# Mutations at the interface between a nanobody and human Enhancer of rudimentary homolog

## The starting interface

The starting design is a 123-residue nanobody (VHH) modelled against helices and an adjoining loop of its target, human Enhancer of rudimentary homolog.

Target sequence: SHTILLVQPTKRPEGRTYADYESVNECMEGVCKMYEEHLKRMNPNSPSITYDISQLFDFIDDLADLSCLVYRADTQTYQPYNKDWIKEKIYVLLRRQAQQAGK

Starting design: EVQLVESGGGLVQPGGSLRLSCAASGFSIDEYSMSWVRQAPGKGLEWIGVISKFGLILYNPSLKSLVTISRDNSKNTLYLQMNSLRAEDTATYYCARDSEGSFDDSYEDLAIWGQGTTVTVSS

Folding the sequences together gives this model.
Amino acid sequence: SHTILLVQPTKRPEGRTYADYESVNECMEGVCKMYEEHLKRMNPNSPSITYDISQLFDFIDDLADLSCLVYRADTQTYQPYNKDWIKEKIYVLLRRQAQQAGK
Amino acid sequence: EVQLVESGGGLVQPGGSLRLSCAASGFSIDEYSMSWVRQAPGKGLEWIGVISKFGLILYNPSLKSLVTISRDNSKNTLYLQMNSLRAEDTATYYCARDSEGSFDDSYEDLAIWGQGTTVTVSS
């Protein structure tokens, strides 16, 4: 489903931005990449960036706002989801990847 | 040819530390989700943790205080640092390339496993 990510990094509304994705899963990857790029700016000489999911969640919590709008074809509307939903979705997707180790 | 080769296992005393390596060839480790998994003698597989292609790590909560996953993309190598080892940590340790590393799983490769490296924690 088409998904729109809404980001407000600080309390200043002029810093608001958005991005759109072809799917919810691609949107969740976009959230992870946003934090990865933040870490790369903080650590420009690091050859490899790694981070624990708790670090990502702290970063999300520090944003003034983060939400997404997910298109629903059955109602032709966008369903809004908040930070907590986004955090849980990322956790579930990463757990699913771990469960595929045995294939 | 895609291969994963674990190394660094051996005999270690309780309370000791050990660093395992997983050398990958035939693919780049920053393009896939990678996992560490272990199997104690006579027991089933127990996942240790997963690292996404973005560097995001999720650990098994029961093992989080004992292990650290890292990687060096320039050496195409995944690492597992283990500390404060206990007898129950005796196991064969495997690395695996999971799915293609994207959260979108509509197109997946089969998982690839290494041969494993054995860790024995004993006095």

Numbering is sequential along each chain, and residues belong to the binder unless marked as the target's. All structures, and all gains, losses and ties in binding, are computed estimates rather than measurements.

In CDR2, G55 and I57 pair backbone to backbone with target Y51, and I57 also with target I53. F54 rests on the target helix bearing E29, while V50, L56 and L58 meet the target helix bearing L94. From CDR3, F103 reaches both helices. In the framework, K64 forms a salt bridge with target D52.

## The CDR2 strand and its surroundings

In D30S/L56A/I57V, the original D30 has no stable partner, L56 lies against target Y51, I53, L56 and L94, and I57 provides backbone pairing. Predicted binding is stronger, and this variant becomes the running best. A56 touches only target Y51, while V57 keeps the pairing and also packs against that tyrosine. Smaller side chains may help the strand settle, but no single mutation can be credited.

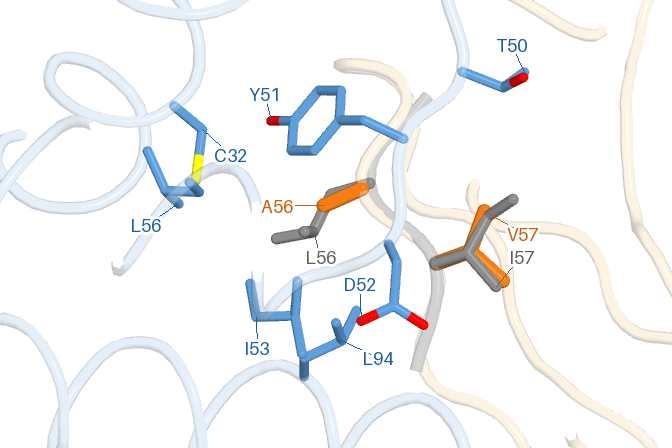
L56A/I57V near target Y51, I53 and L94, with old side chains gray, new ones orange and target residues blue. Only one of the repeated predictions is pictured each time, with dashes for its possible hydrogen bonds; the text counts only contacts that most of the models share.

S33F enlarges a CDR1 serine resting on target Q97. Computed binding goes down. F33 meets the same glutamine, but F103 loses contact with target C32 and Q97, suggesting that the ring disturbs CDR3 in this background.

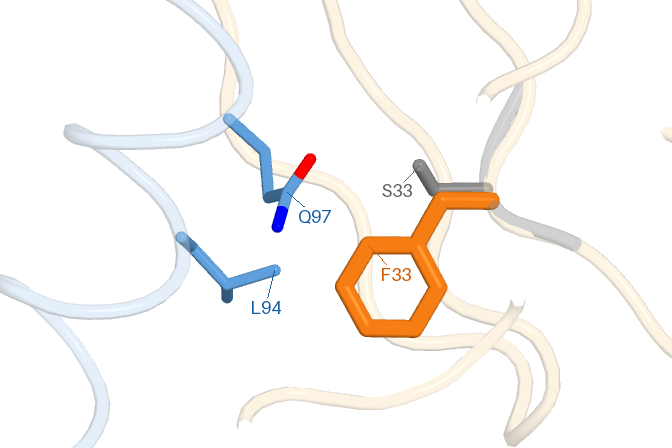
S33F beside target L94 and Q97.

F54M/Y59I/S102L alters F54, which covers target E29, C32 and K33, Y59, which lies on target D52, and S102, which grazes target E29 and Q97. Predicted binding is far weaker. No reliable pose emerges, so lost aromatic packing is only a possible explanation.

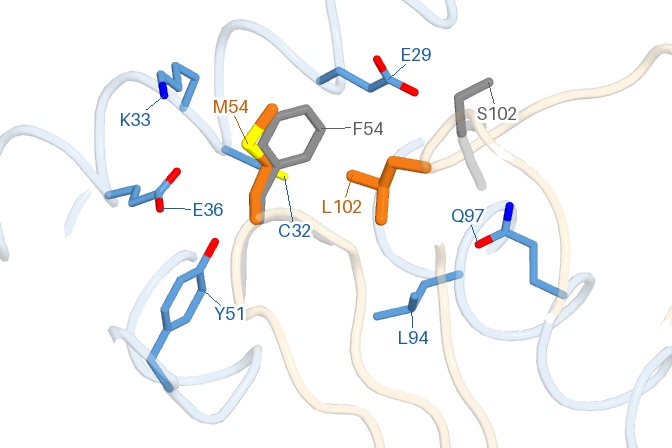
F54M/S102L with target E29, C32, K33 and Q97.

S33L/S52W/S102N replaces serines near target Q97: S33 packs against it, and the others brush it. Computed binding is about the same. The pose shifts, with W52 reaching target M28, C32, I90, L93 and L94, and K53 forming a salt bridge with target E29. Lost contacts with target S48, D52 and A98 may offset these gains.

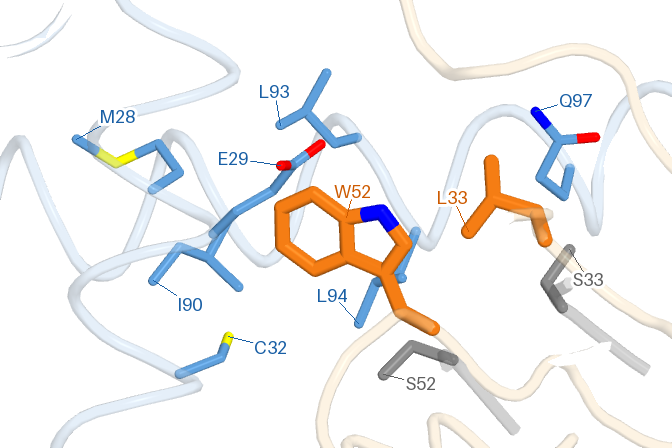
S33L/S52W among target M28, C32, L93, L94 and Q97.

## CDR3 and the target's C-terminal helix

A111E puts an acid where alanine lightly touches target A101. Predicted binding is essentially unchanged. E111 only skims target Q100 and K103, probably too peripheral for its charge to matter.

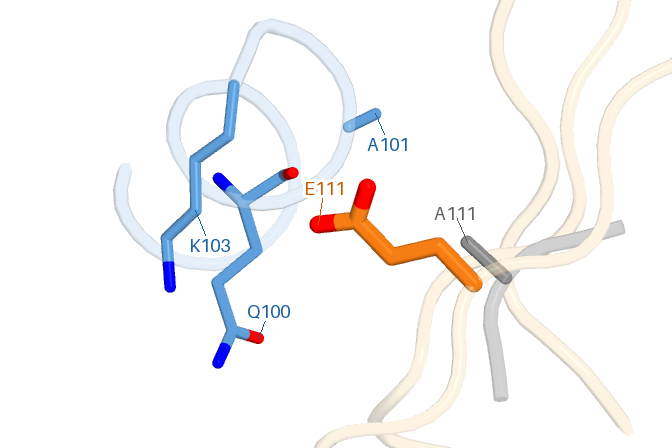
A111E near target Q100, A101 and K103.

V50Q/E100W changes a valine lying on target L94 and A98 and a glutamate hydrogen-bonded to target Q100. The variant is expected to be a much weaker binder. It adopts a different pose, with W100 against target M28, E29, L94 and Q97, and Q50 scarcely engaged. A polar group on a nonpolar patch, the bulky tryptophan, or both may disfavor the earlier arrangement.

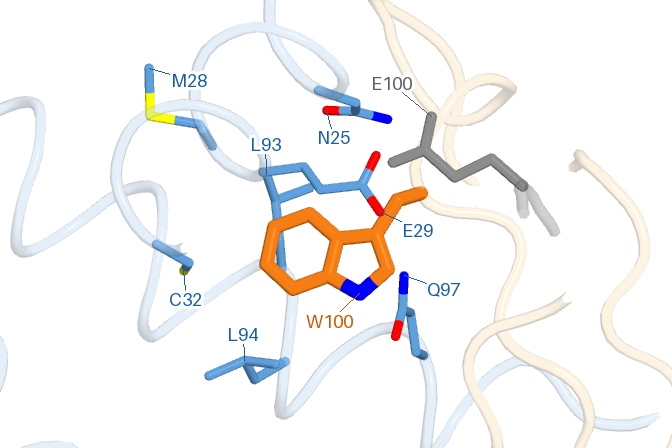
E100W near target N25, M28, E29 and L94, with the old binder superimposed on the new pose.

D98G removes a side chain that sits against target A101. Computed binding goes up, and the mutation is carried forward. G98 has no persistent target contact, but S102 regains a hydrogen bond to target E29 seen in the starting design. Glycine may let CDR3 relax, or spare the cost of holding a charge against a nonpolar residue.

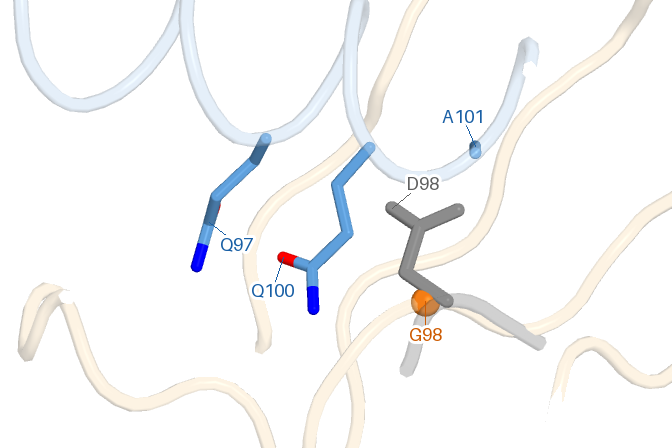
D98G beside target Q97, Q100 and A101.

S99T adds a methyl group to a serine that hydrogen-bonds to target Q100. Predicted binding holds about level. That bond and the one from S102 to target E29 disappear, perhaps balanced by F103 reaching target L94 and a backbone hydrogen bond between D104 and target R96.

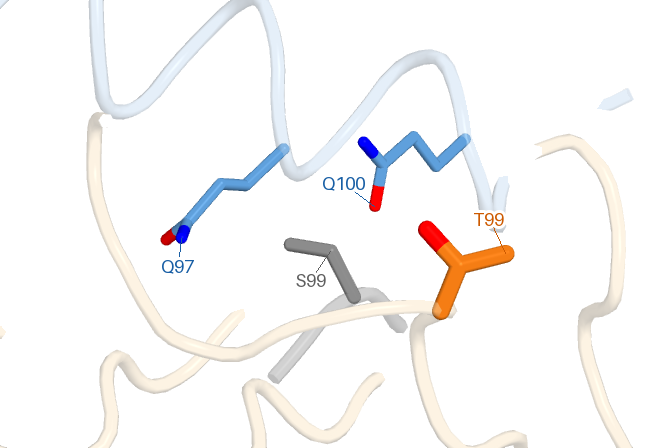
S99T beside target Q97 and Q100.

In S33F/Y107D/E108Y, the original S33 touches target Q97, Y107 touches target Q100, and E108 has no regular partner. Predicted binding is slightly stronger, making this the running best. F33 stays on target Q97, D107 is free, and Y108 lies against target Q97 and Q100. Since S33F alone was unfavorable earlier, the relocated tyrosine may contribute, although its effect is not isolated.

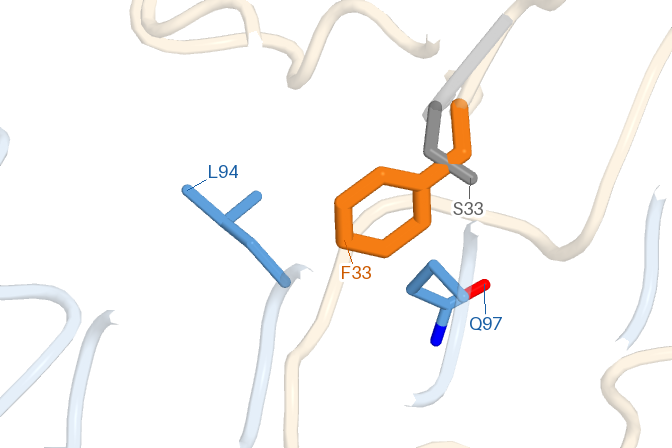
S33F with target L94 and Q97.

## Contacts across both helices and the target loop

F103T removes a ring spanning target N25, M28, E29, C32, L93 and L94. Computed binding hardly moves. T103 keeps only a backbone hydrogen bond to target N25, while F33 spreads onto target E29, L93 and L94. One aromatic residue may therefore cover for the other.

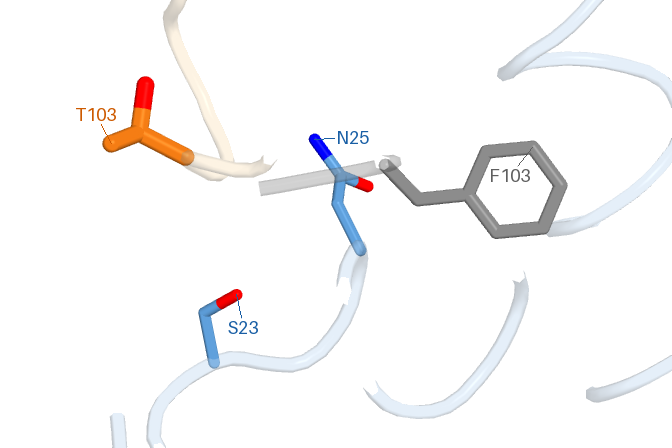
F103T near target S23 and N25, with the old binder overlaid on the new pose.

F33T/V57N/D104R changes F33 on target Q97, V57 in the strand paired with target Y51 and I53, and D104 at the fringe of target N25 and E29. Computed binding goes down sharply. T33 hydrogen-bonds to target Q97, N57 retains the pairing, and R104 forms a salt bridge with target E26, so the new contacts do not explain the drop. Asparagine's lower preference for strands is one possibility.

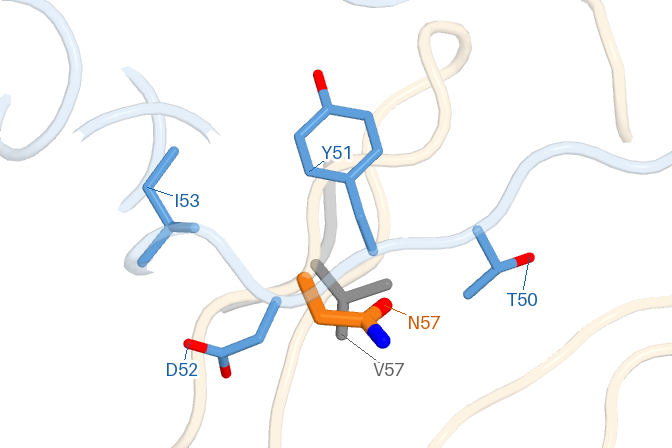
V57N alongside target T50, Y51, D52 and I53.

F33S restores serine where the ring meets target Q97. Predicted binding is about the same. S33 still touches that glutamine, and V50 takes up contact with target L94 as F103 loses it. The ring at position 33 appears dispensable here.

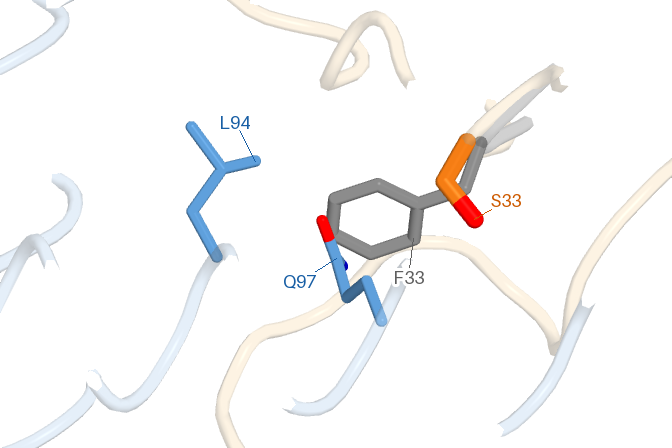
F33S next to target L94 and Q97.

A56L/V57I/Y108D restores the original strand residues beside target Y51 and removes the tyrosine from target Q97 and Q100. Computed binding shows little change. L56 recovers its broader nonpolar contacts, I57 keeps the pairing, and D108 has no lasting contact. The effects may cancel, or each may be small.

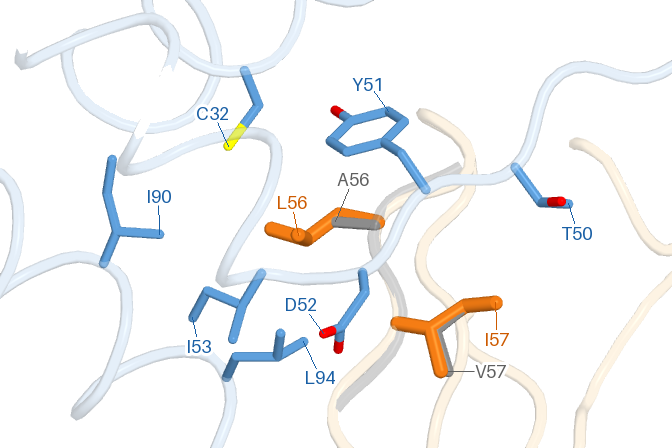
A56L/V57I with target T50, Y51, I53 and L94.

A56L/V57T/Y108E alters the same positions, facing target Y51, Q97 and Q100. This variant is expected to be a weaker binder than the running best. L56 again packs broadly, T57 adds a hydrogen bond to the backbone of target Y51, and E108 grazes target Q100. Comparison with the preceding variant suggests a preference for nonpolar residues at position 57, although position 108 also differs.

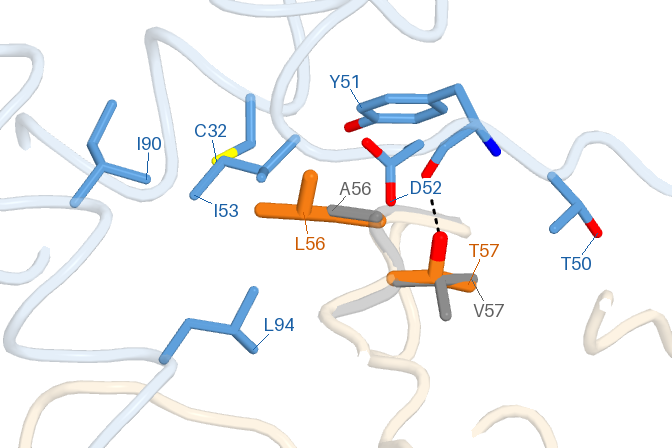
A56L/V57T with target Y51, D52, I53 and L94.

F33H/D104S/D109G replaces the ring on target Q97 and marginal aspartates, D104 near target N25 and E29 and D109 near target Q100. Predicted binding stays comparable. H33 keeps the glutamine contact, while S104 and G109 remain marginal. A new salt bridge from E46 to target K103 may be offset by lost packing on target T50, Y51 and A98.

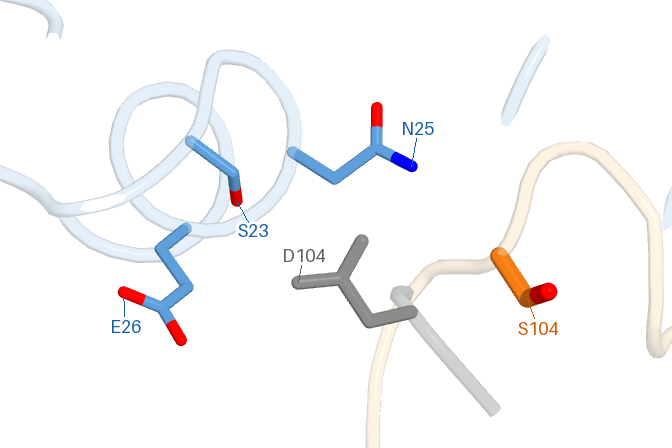
D104S near target S23, N25 and E26.

## The helix bearing target E29 and the binder's loops

K53Y replaces a lysine that just reaches target E36. Predicted binding is weaker. Y53 hydrogen-bonds to target E29 and lies against target E29 and K33, both of which F54 loses. The tyrosine seems to compete with its neighbor for the same surface.

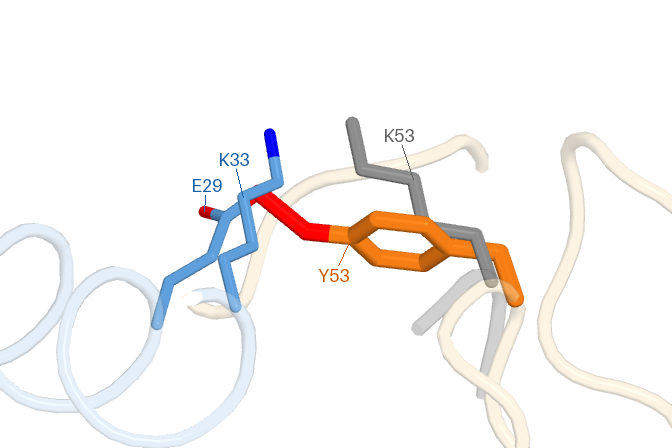
K53Y beside target E29 and K33.

F54N/S99H/F103R changes F54 on target E29, C32 and K33, S99 hydrogen-bonded to target Q97, and F103 across both helices. Computed binding goes down. N54 adds hydrogen bonds to target E29 and Y51, and H99 meets target Q97, but R103 makes only glancing contacts. The polar replacements probably fail to make up for the lost aromatic packing.

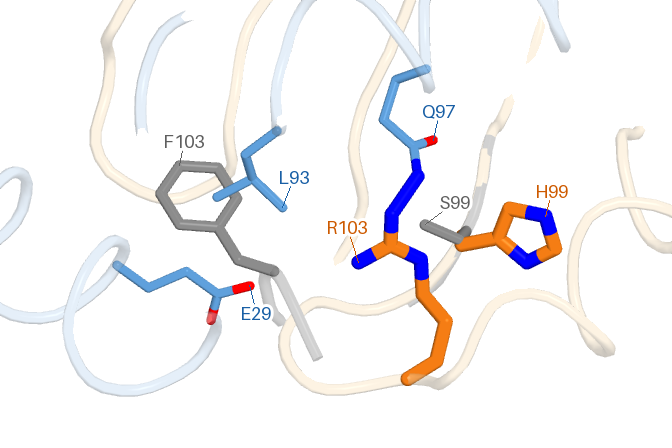
S99H/F103R near target E29, L93 and Q97, with the old binder placed on the new pose.

S28T/E100G changes a CDR1 serine and a CDR3 glutamate, neither in sustained contact with the target. The variant is expected to be a stronger binder and becomes the running best. Neither new residue engages the target, though V50 gains contact with target Q97. The contacts explain little, and an effect on loop shape or charge is possible.

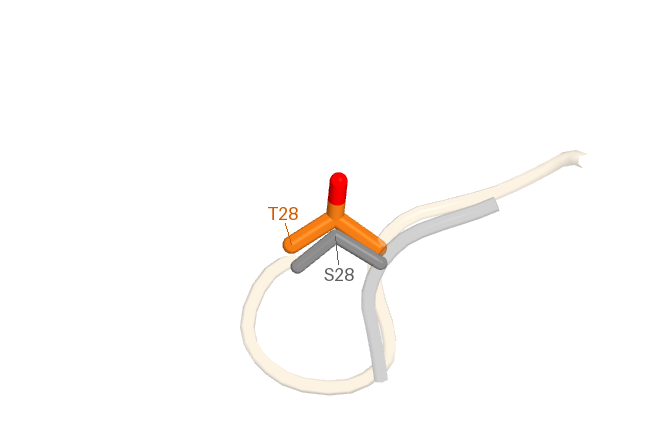
S28T, with no target residue close enough to show.

F33A/K53S/F54Y alters F33 on target Q97, K53 loosely beside target E29 and E36, and F54 on target E29, C32 and K33. Predicted binding is weaker. A33 keeps its contact, S53 has none, and Y54 extends to target E36. Hydrogen bonds from F103 to target N25 and from Y108 to target R96 are lost, suggesting a less well seated CDR3.

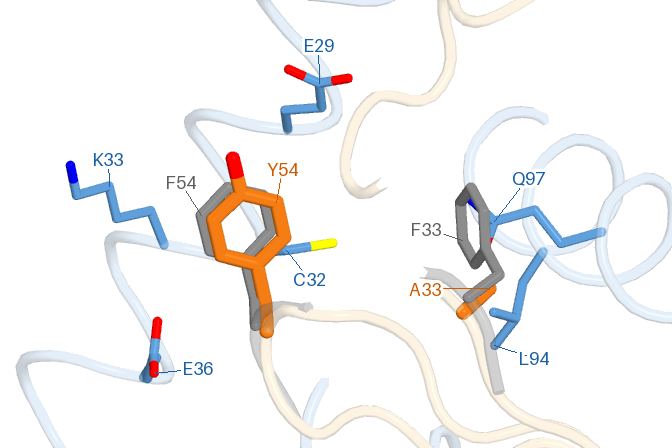
F33A/F54Y among target E29, C32, K33, E36 and Q97.

## The whole interface

The overall best design carries S28T/D30S/S33F/L56A/I57V/D98G/E100G/Y107D/E108Y. Its interface is confidently modelled, and it is expected to be a far stronger binder than the starting design.

Final design: EVQLVESGGGLVQPGGSLRLSCAASGFTISEYFMSWVRQAPGKGLEWIGVISKFGAVLYNPSLKSLVTISRDNSKNTLYLQMNSLRAEDTATYYCARGSGGSFDDSDYDLAIWGQGTTVTVSS

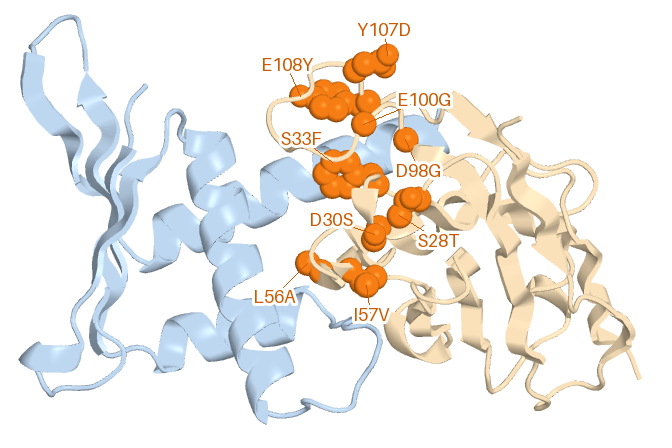
The final complex, with the target pale blue, the binder pale orange and side chains that differ from the start as orange spheres.

The predictions favor a binder whose positions 55 and 57 pair with the backbone of target Y51 and I53, with valine or isoleucine at 57. Alanine suffices at 56. Nonpolar W47, V50 and L58 cover the target's C-terminal helix, K64 complements target D52, and F54 lies on target E29, C32 and K33. Every variant replacing F54 has weaker predicted binding, although each carries other mutations.

In CDR3, the predictions favor glycine at 98 and, with less certain attribution, glycine at 100 and tyrosine at 108. F103 bridges the helices but can give way to threonine when F33 is present. They argue against a bulky aromatic at 53 and, on the evidence of combined mutations, against polar residues at 50 or 57 and tryptophan at 100. Added hydrogen bonds and salt bridges do not reliably raise computed binding, so they are a poor reason to give up existing packing.